# Tuning a nanobody against a Kitasatospora SseB family protein

Target, an SseB family protein from Kitasatospora (possibly one domain of it): MSTQVDGSGVTVGALDLARGIEAVYGGRGDSRGLTGLLRSATVLCPLVDDEPLVAESGSIRWIYAFTDEAALARFAVARGAGDRPWDFARVEGHRLLDVAVPALGGPGGVAVNVGSPAPMPFPAMGTLGTLSSRAAVAR

Starting nanobody: QVQLVESGGGLVQAGGSLRLSCAASGFTRSPSKMYWYRQAPGKEREWVAAIFPIFGLLEYADSVKGRFTISRDNAKNTVYLQMNSLKPEDTAVYYCYVRKGGDYWGQGTQVTVSA

Folding the sequences together gives this model.
Amino acid sequence: MSTQVDGSGVTVGALDLARGIEAVYGGRGDSRGLTGLLRSATVLCPLVDDEPLVAESGSIRWIYAFTDEAALARFAVARGAGDRPWDFARVEGHRLLDVAVPALGGPGGVAVNVGSPAPMPFPAMGTLGTLSSRAAVAR
Amino acid sequence: QVQLVESGGGLVQAGGSLRLSCAASGFTRSPSKMYWYRQAPGKEREWVAAIFPIFGLLEYADSVKGRFTISRDNAKNTVYLQMNSLKPEDTAVYYCYVRKGGDYWGQGTQVTVSA
């Protein structure tokens, strides 16, 4: 996996992730490969009082992450905060999944590009087992 | 109640070393980011270093890079500042700081570096 930037400050890995997500939405992609793309990407994690921005949905705590500043800006505008700088950290996706999410305690994951036409949840490993069980039951 | 308690300050000769500690207690969840600041007599408080363990991020002011190392013992919720190659210009009261639902400062620990 390459971490090279394209001269705009956006890593190649983050571009690959964004395009992979768009392909899934367009019916041309497999969501299973997306976790690997997230793990190798550097993404933006917004901060509130030096804490990762976290939302709860379906008893799962989601750390928000964004593939570029434009994606973060769209989210900020949707929240009515687009006219102020938003604090964030640049962080590798594997760090979010393996360290930050477990630090929340309990089921968790990373939600990428919330506030865009193509948001994508990435449940952490234990949460994947729960989701897999629900899918099996639905058969 | 939240408390930040610094320790490890003292008098040391130039070129020497000290290790500062900051013990945090009273937070429902451990803070994600912790800072060291310092204030020399007659000067404004200035940032020295920060640690963000869940992201693996360590940050330093230019004046201390290569000489100071910040670290954290997750089991004890304690942050350390290893200060090497100390200079008289490092003389200050050193403060631990956390921003988490409010601004929390320790009481400070004095570091004095003699020529």

The target site combines an acidic loop (D49, D50, E51) with a hydrophobic patch formed by loop residues L47 and P52, strand residues C45, A89 and V91, and a helix carrying R95, L96, V99, A100 and A103. The binder's CDR1 and CDR3 face the acidic loop, and CDR2 covers the patch.

Every structure and binding outcome here comes from prediction, and nothing was measured. Numbering runs sequentially along each chain, without an antibody scheme. Swaps are always in the binder, and each round is compared with the parent, the best design so far.

## The acidic loop and the edge of the patch

When S32N/F52S/K100R is modeled, the complex is strongly destabilized. In the parent, S32 hydrogen-bonds to target E51, K100 forms a salt bridge with it, and F52 rests on target L47. The variant has no reliable pose, though a small polar serine seems a poor partner for that leucine.

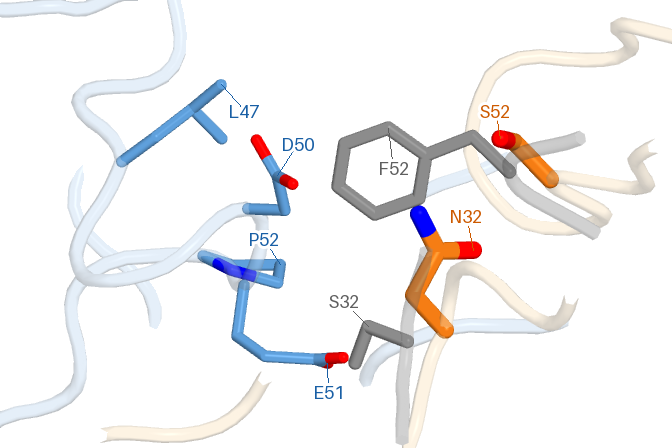
S32N and F52S near target L47, D50, E51 and P52, with old side chains gray, new ones orange and the target blue. Dashes in these pictures mark polar contacts in a single prediction; the text goes by what most predictions agree on, which may be fewer bonds.

Within the binder, P53Y/L57Y/R99E sharply decreases predicted affinity. P53's backbone had bonded to target R95, L57 had grazed A89, and R99 had paired with D49. The new placement is uncertain, but glutamate facing an acidic loop plausibly causes repulsion.

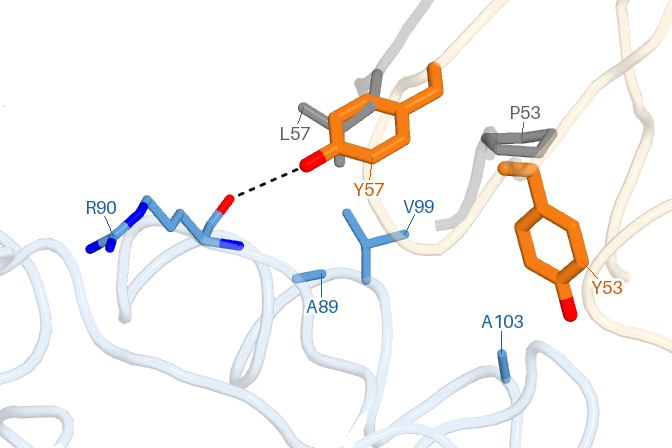
P53Y and L57Y beside target A89, R90, V99 and A103.

Y35I/P53V/G56D is predicted to bind more loosely than the parent. Isoleucine gives up Y35's hydrogen bond and packing with target D50. V53 loses the backbone bond to target R95 and only brushes the helix. D56 makes its own backbone bond to R95, which G56 had merely grazed, but apparently this does not compensate.

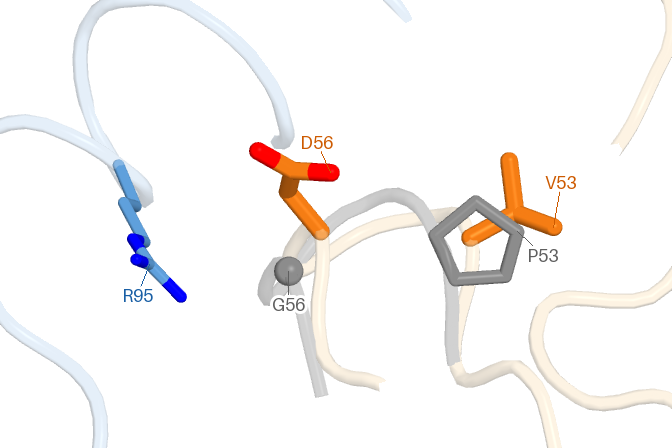
G56D and P53V next to target R95.

Predicted engagement by the K33N/F52Y variant wanes badly. K33 had lain against target D50 and F52 against L47. Removing a positive charge near the acids or adding a hydroxyl near leucine could each hurt, but the model gives no dependable pose to inspect.

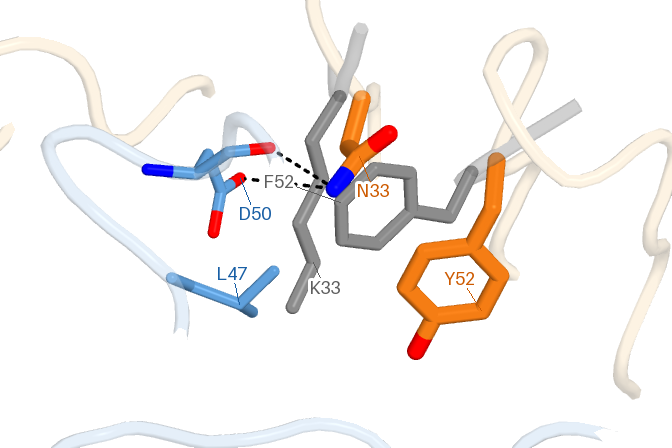
K33N and F52Y with target L47 and D50.

## The CDR2 tip in the hydrophobic patch

With F55V in place, predicted binding rises. F55 had packed against target C45, L47, P52, A89, V91 and L96, while valine only skims A89, R90, V91 and R95. The contacts do not explain the gain. This becomes the parent.

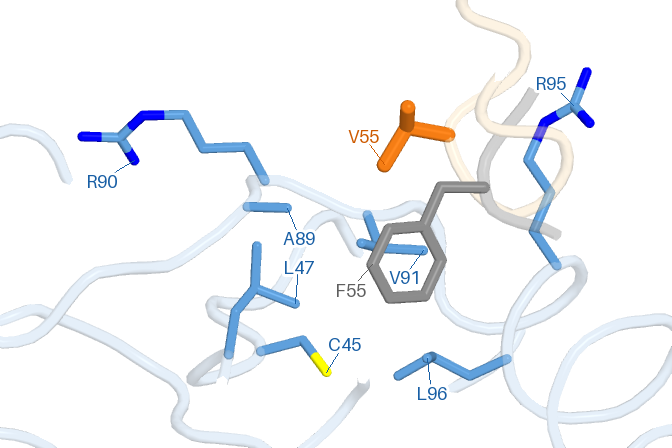
F55V among target C45, L47, A89, R90, V91, R95 and L96.

When F52M/I54F/D103H is modeled, the complex is stabilized, and all three swaps carry forward. M52 keeps the contact with target L47. F54 retains isoleucine's contacts with target P52, V99 and A100 and also reaches V91 and L96, perhaps filling room left by F55.

Binder position 103 makes no lasting contact before or after, while binder R99 shifts its salt bridge from target D49 to D50. This round alone cannot assign the credit.

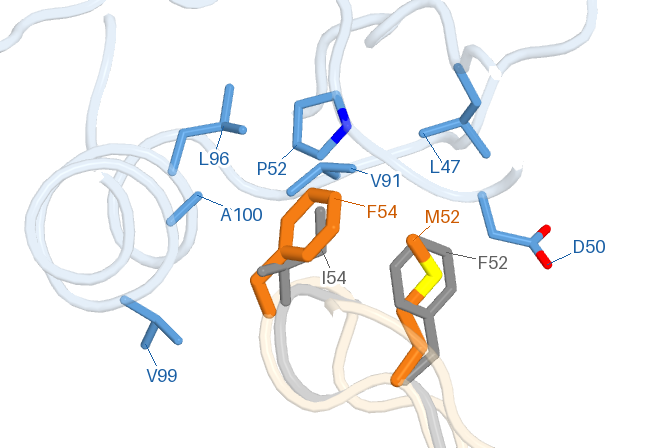
I54F and F52M with target L47, D50, P52, V91, L96, V99 and A100.

The single reversion F54I decreases predicted affinity, so the parent stays. Of the ring's packing partners, isoleucine keeps only target A100. With valine at binder 55, the smaller side chain probably leaves the patch underfilled.

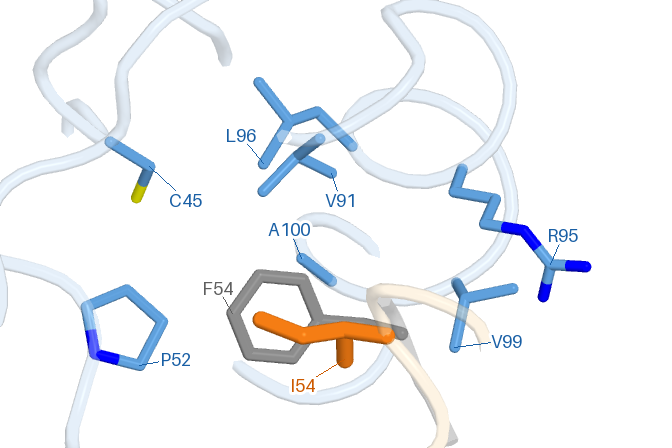
F54I near target C45, P52, V91, R95, L96, V99 and A100.

F54I/V55F is predicted to bind more tightly than the parent, and replaces it. V55 had packed only on target A89, whereas F55 spreads over C45, P52, A89, V91, L96 and A100. I54 leaves the ring's spot, settles against target A100 and A103, and bonds to R95 through the backbone. Binder M52 adds contact with target P52, and binder R99 returns to D49, while binder R29 loses contact with target L104.

Since F54I alone hurts, V55F makes the difference. Yet the opposite swap helped the starting design, so the preference at 55 appears to depend on the surrounding sequence.

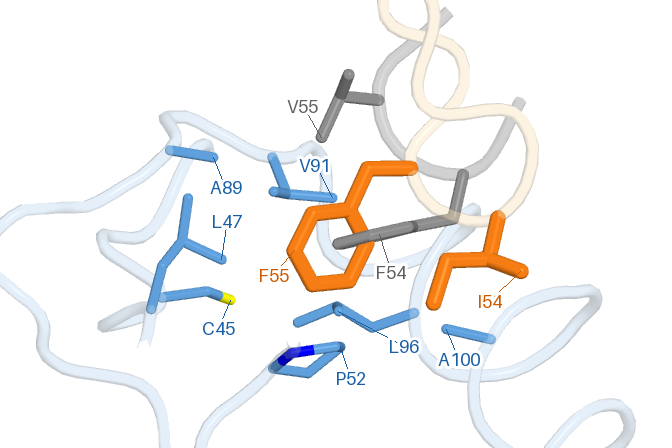
F54I and V55F against target C45, L47, P52, A89, V91, L96 and A100.

## Polar anchors and CDR2 packing

Modeled engagement by Y35F/R99S/K100N drops steeply. These swaps remove the hydroxyl that bonds to target D50 and the charges that pair with D49 and E51. No trustworthy pose emerges, consistent with the acidic loop needing polar and cationic partners.

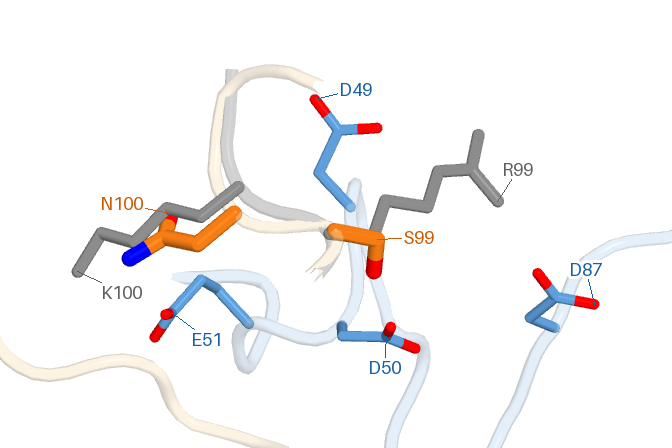
R99S and K100N, overlaid on the parent's pose, near target D49, D50, E51 and D87.

With M52T/I54M/K100R in place, predicted binding falls a long way. Threonine loses methionine's hold on target L47 and P52, although binder F55 picks up L47. M54 keeps isoleucine's contacts and adds target P52, and R100 keeps the E51 salt bridge without the packing. The short, polar T52 is a likely culprit, but is not tested alone.

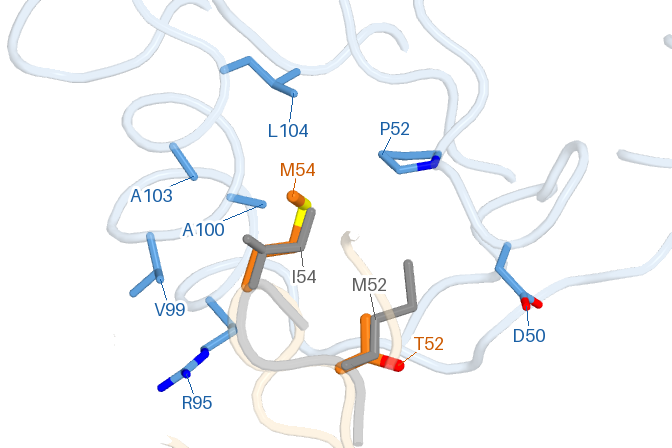
I54M and M52T with target D50, P52, R95, V99, A100, A103 and L104.

When P53Y/F55E is modeled, the complex is heavily destabilized. Y53 preserves the backbone bond to target R95 and adds packing on target V99. E55 also gains a backbone bond to R95, but keeps only A89 and V91 of the ring's partners, and binder Y35 and M52 lose some packing too. A carboxylate in this greasy patch is probably costly.

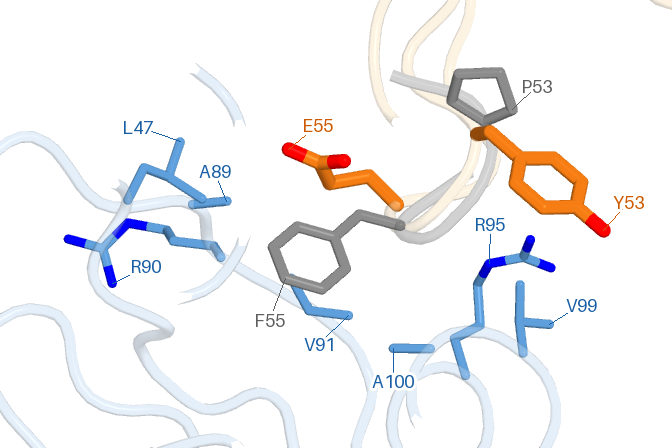
F55E and P53Y near target L47, A89, R90, V91, R95, V99 and A100.

The M52N/I54L/K100R change greatly decreases predicted affinity. N52 abandons target L47 and P52 and just grazes D50. L54 packs on target P52, V99 and A100 but loses A103 and the R95 backbone bond, while R100 retains lysine's contacts with E51. Again, a polar residue at binder 52 accompanies a large loss.

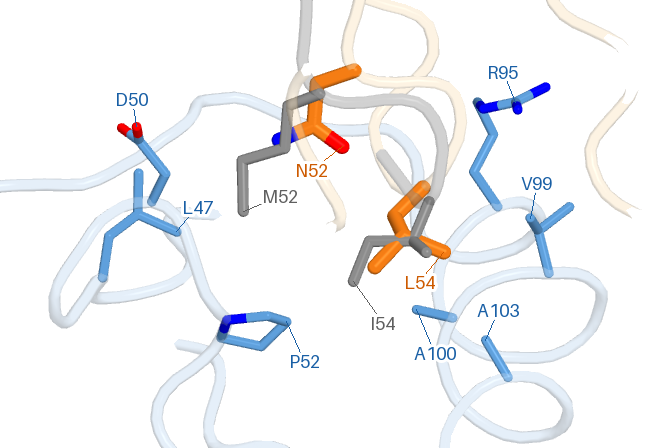
I54L and M52N beside target L47, D50, P52, R95, V99, A100 and A103.

## CDR1 and the flanks of the site

S30G/F55I/L57G is expected to bind far more loosely than the parent. S30 had only brushed target E51, and L57 had brushed A89 and R90, but F55 was the core of the hydrophobic contact. The pose is unresolved; losing the ring or loosening the loops with glycines could be responsible.

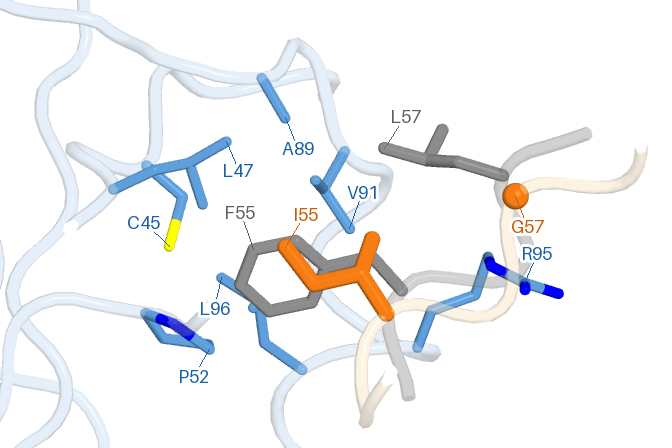
F55I and L57G with target C45, L47, P52, A89, V91, R95 and L96.

Predicted engagement by S32R/L57Y/R99Y weakens drastically, leaving no credible pose. Arginine replaces the compact serine that hydrogen-bonds to target E51 and may not fit despite its charge. Y99 cannot form the salt bridge to D49, and Y57 adds bulk where leucine only skimmed the strand.

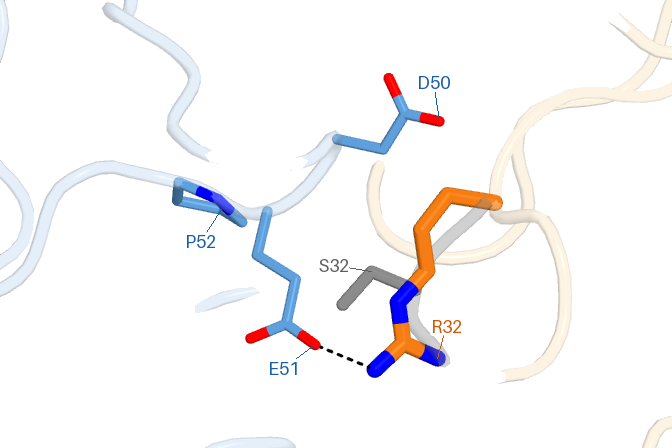
S32R next to target D50, E51 and P52.

With P31L alone in place, modeled binding falls sharply. Proline hardly contacted target E51, and leucine gains packing on target L104. Binder K33 gains a backbone bond to D50, and M52 meets E51. However, binder S32 and I54 lose their backbone bonds to E51 and R95, and K100 stops packing on E51. This suggests proline holds CDR1 in a shape that the wider interface relies on.

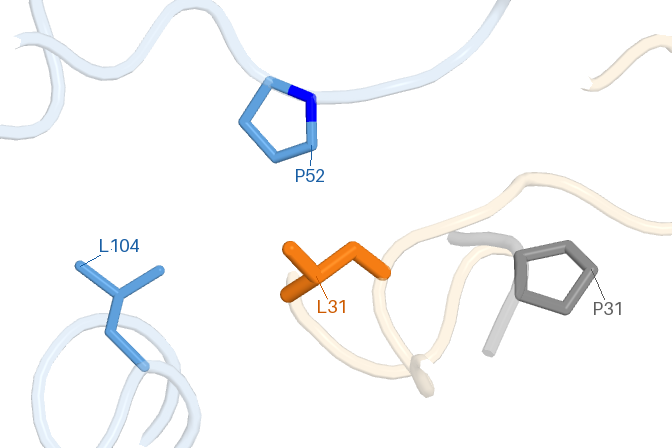
P31L near target P52 and L104, with the parent overlaid on the variant's pose.

When S30K/R99V/G101T is modeled, the complex is markedly destabilized. Positions 30 and 101 remain marginal contacts with target E51 and D49. V99 still packs on D49 but has no charge for the salt bridge, and binder K100 loses its packing on E51. The missing ion pair is the likeliest cause.

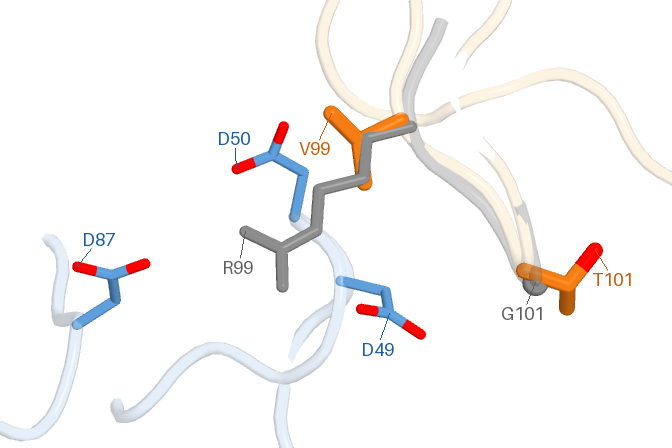
R99V and G101T near target D49, D50 and D87.

## The whole interface

The best design is the F54I/V55F variant: QVQLVESGGGLVQAGGSLRLSCAASGFTRSPSKMYWYRQAPGKEREWVAAIMPIFGLLEYADSVKGRFTISRDNAKNTVYLQMNSLKPEDTAVYYCYVRKGGHYWGQGTQVTVSA

It has a confidently modeled interface and far better predicted binding than the start. With 54 and 55 back to their original residues, it differs only by F52M/D103H. Those swaps are never tested apart, though only M52 has steady target contacts.

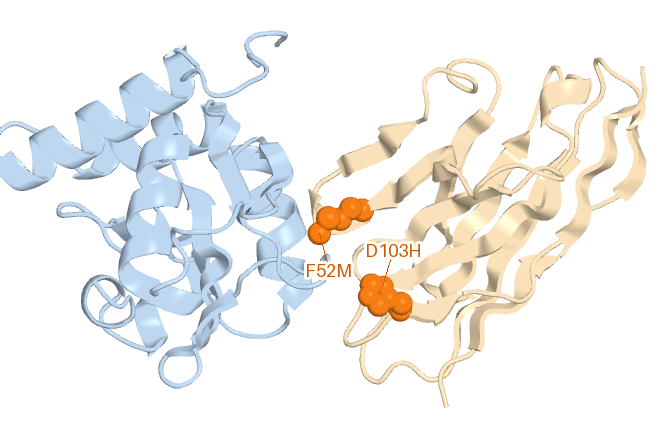
The final complex, with the target pale blue, the binder pale orange and side chains that differ from the start as orange spheres.

On the hydrophobic patch, the predictions favor a flexible nonpolar methionine at binder 52 against target L47 and P52. Alongside it they favor one phenylalanine at 54 or 55, best as I54/F55, with the backbones of P53 and I54 bonding to target R95.

On the acidic loop, they favor keeping the binder's small S32 and cationic K100 for E51, K33 and the Y35 hydroxyl for D50, and cationic R99 for D49, with P31 likely shaping CDR1. They disfavor leucine at 31 and, on evidence from combined swaps, polar residues at 52, an acid at 55 and loss of the positive charge at 99.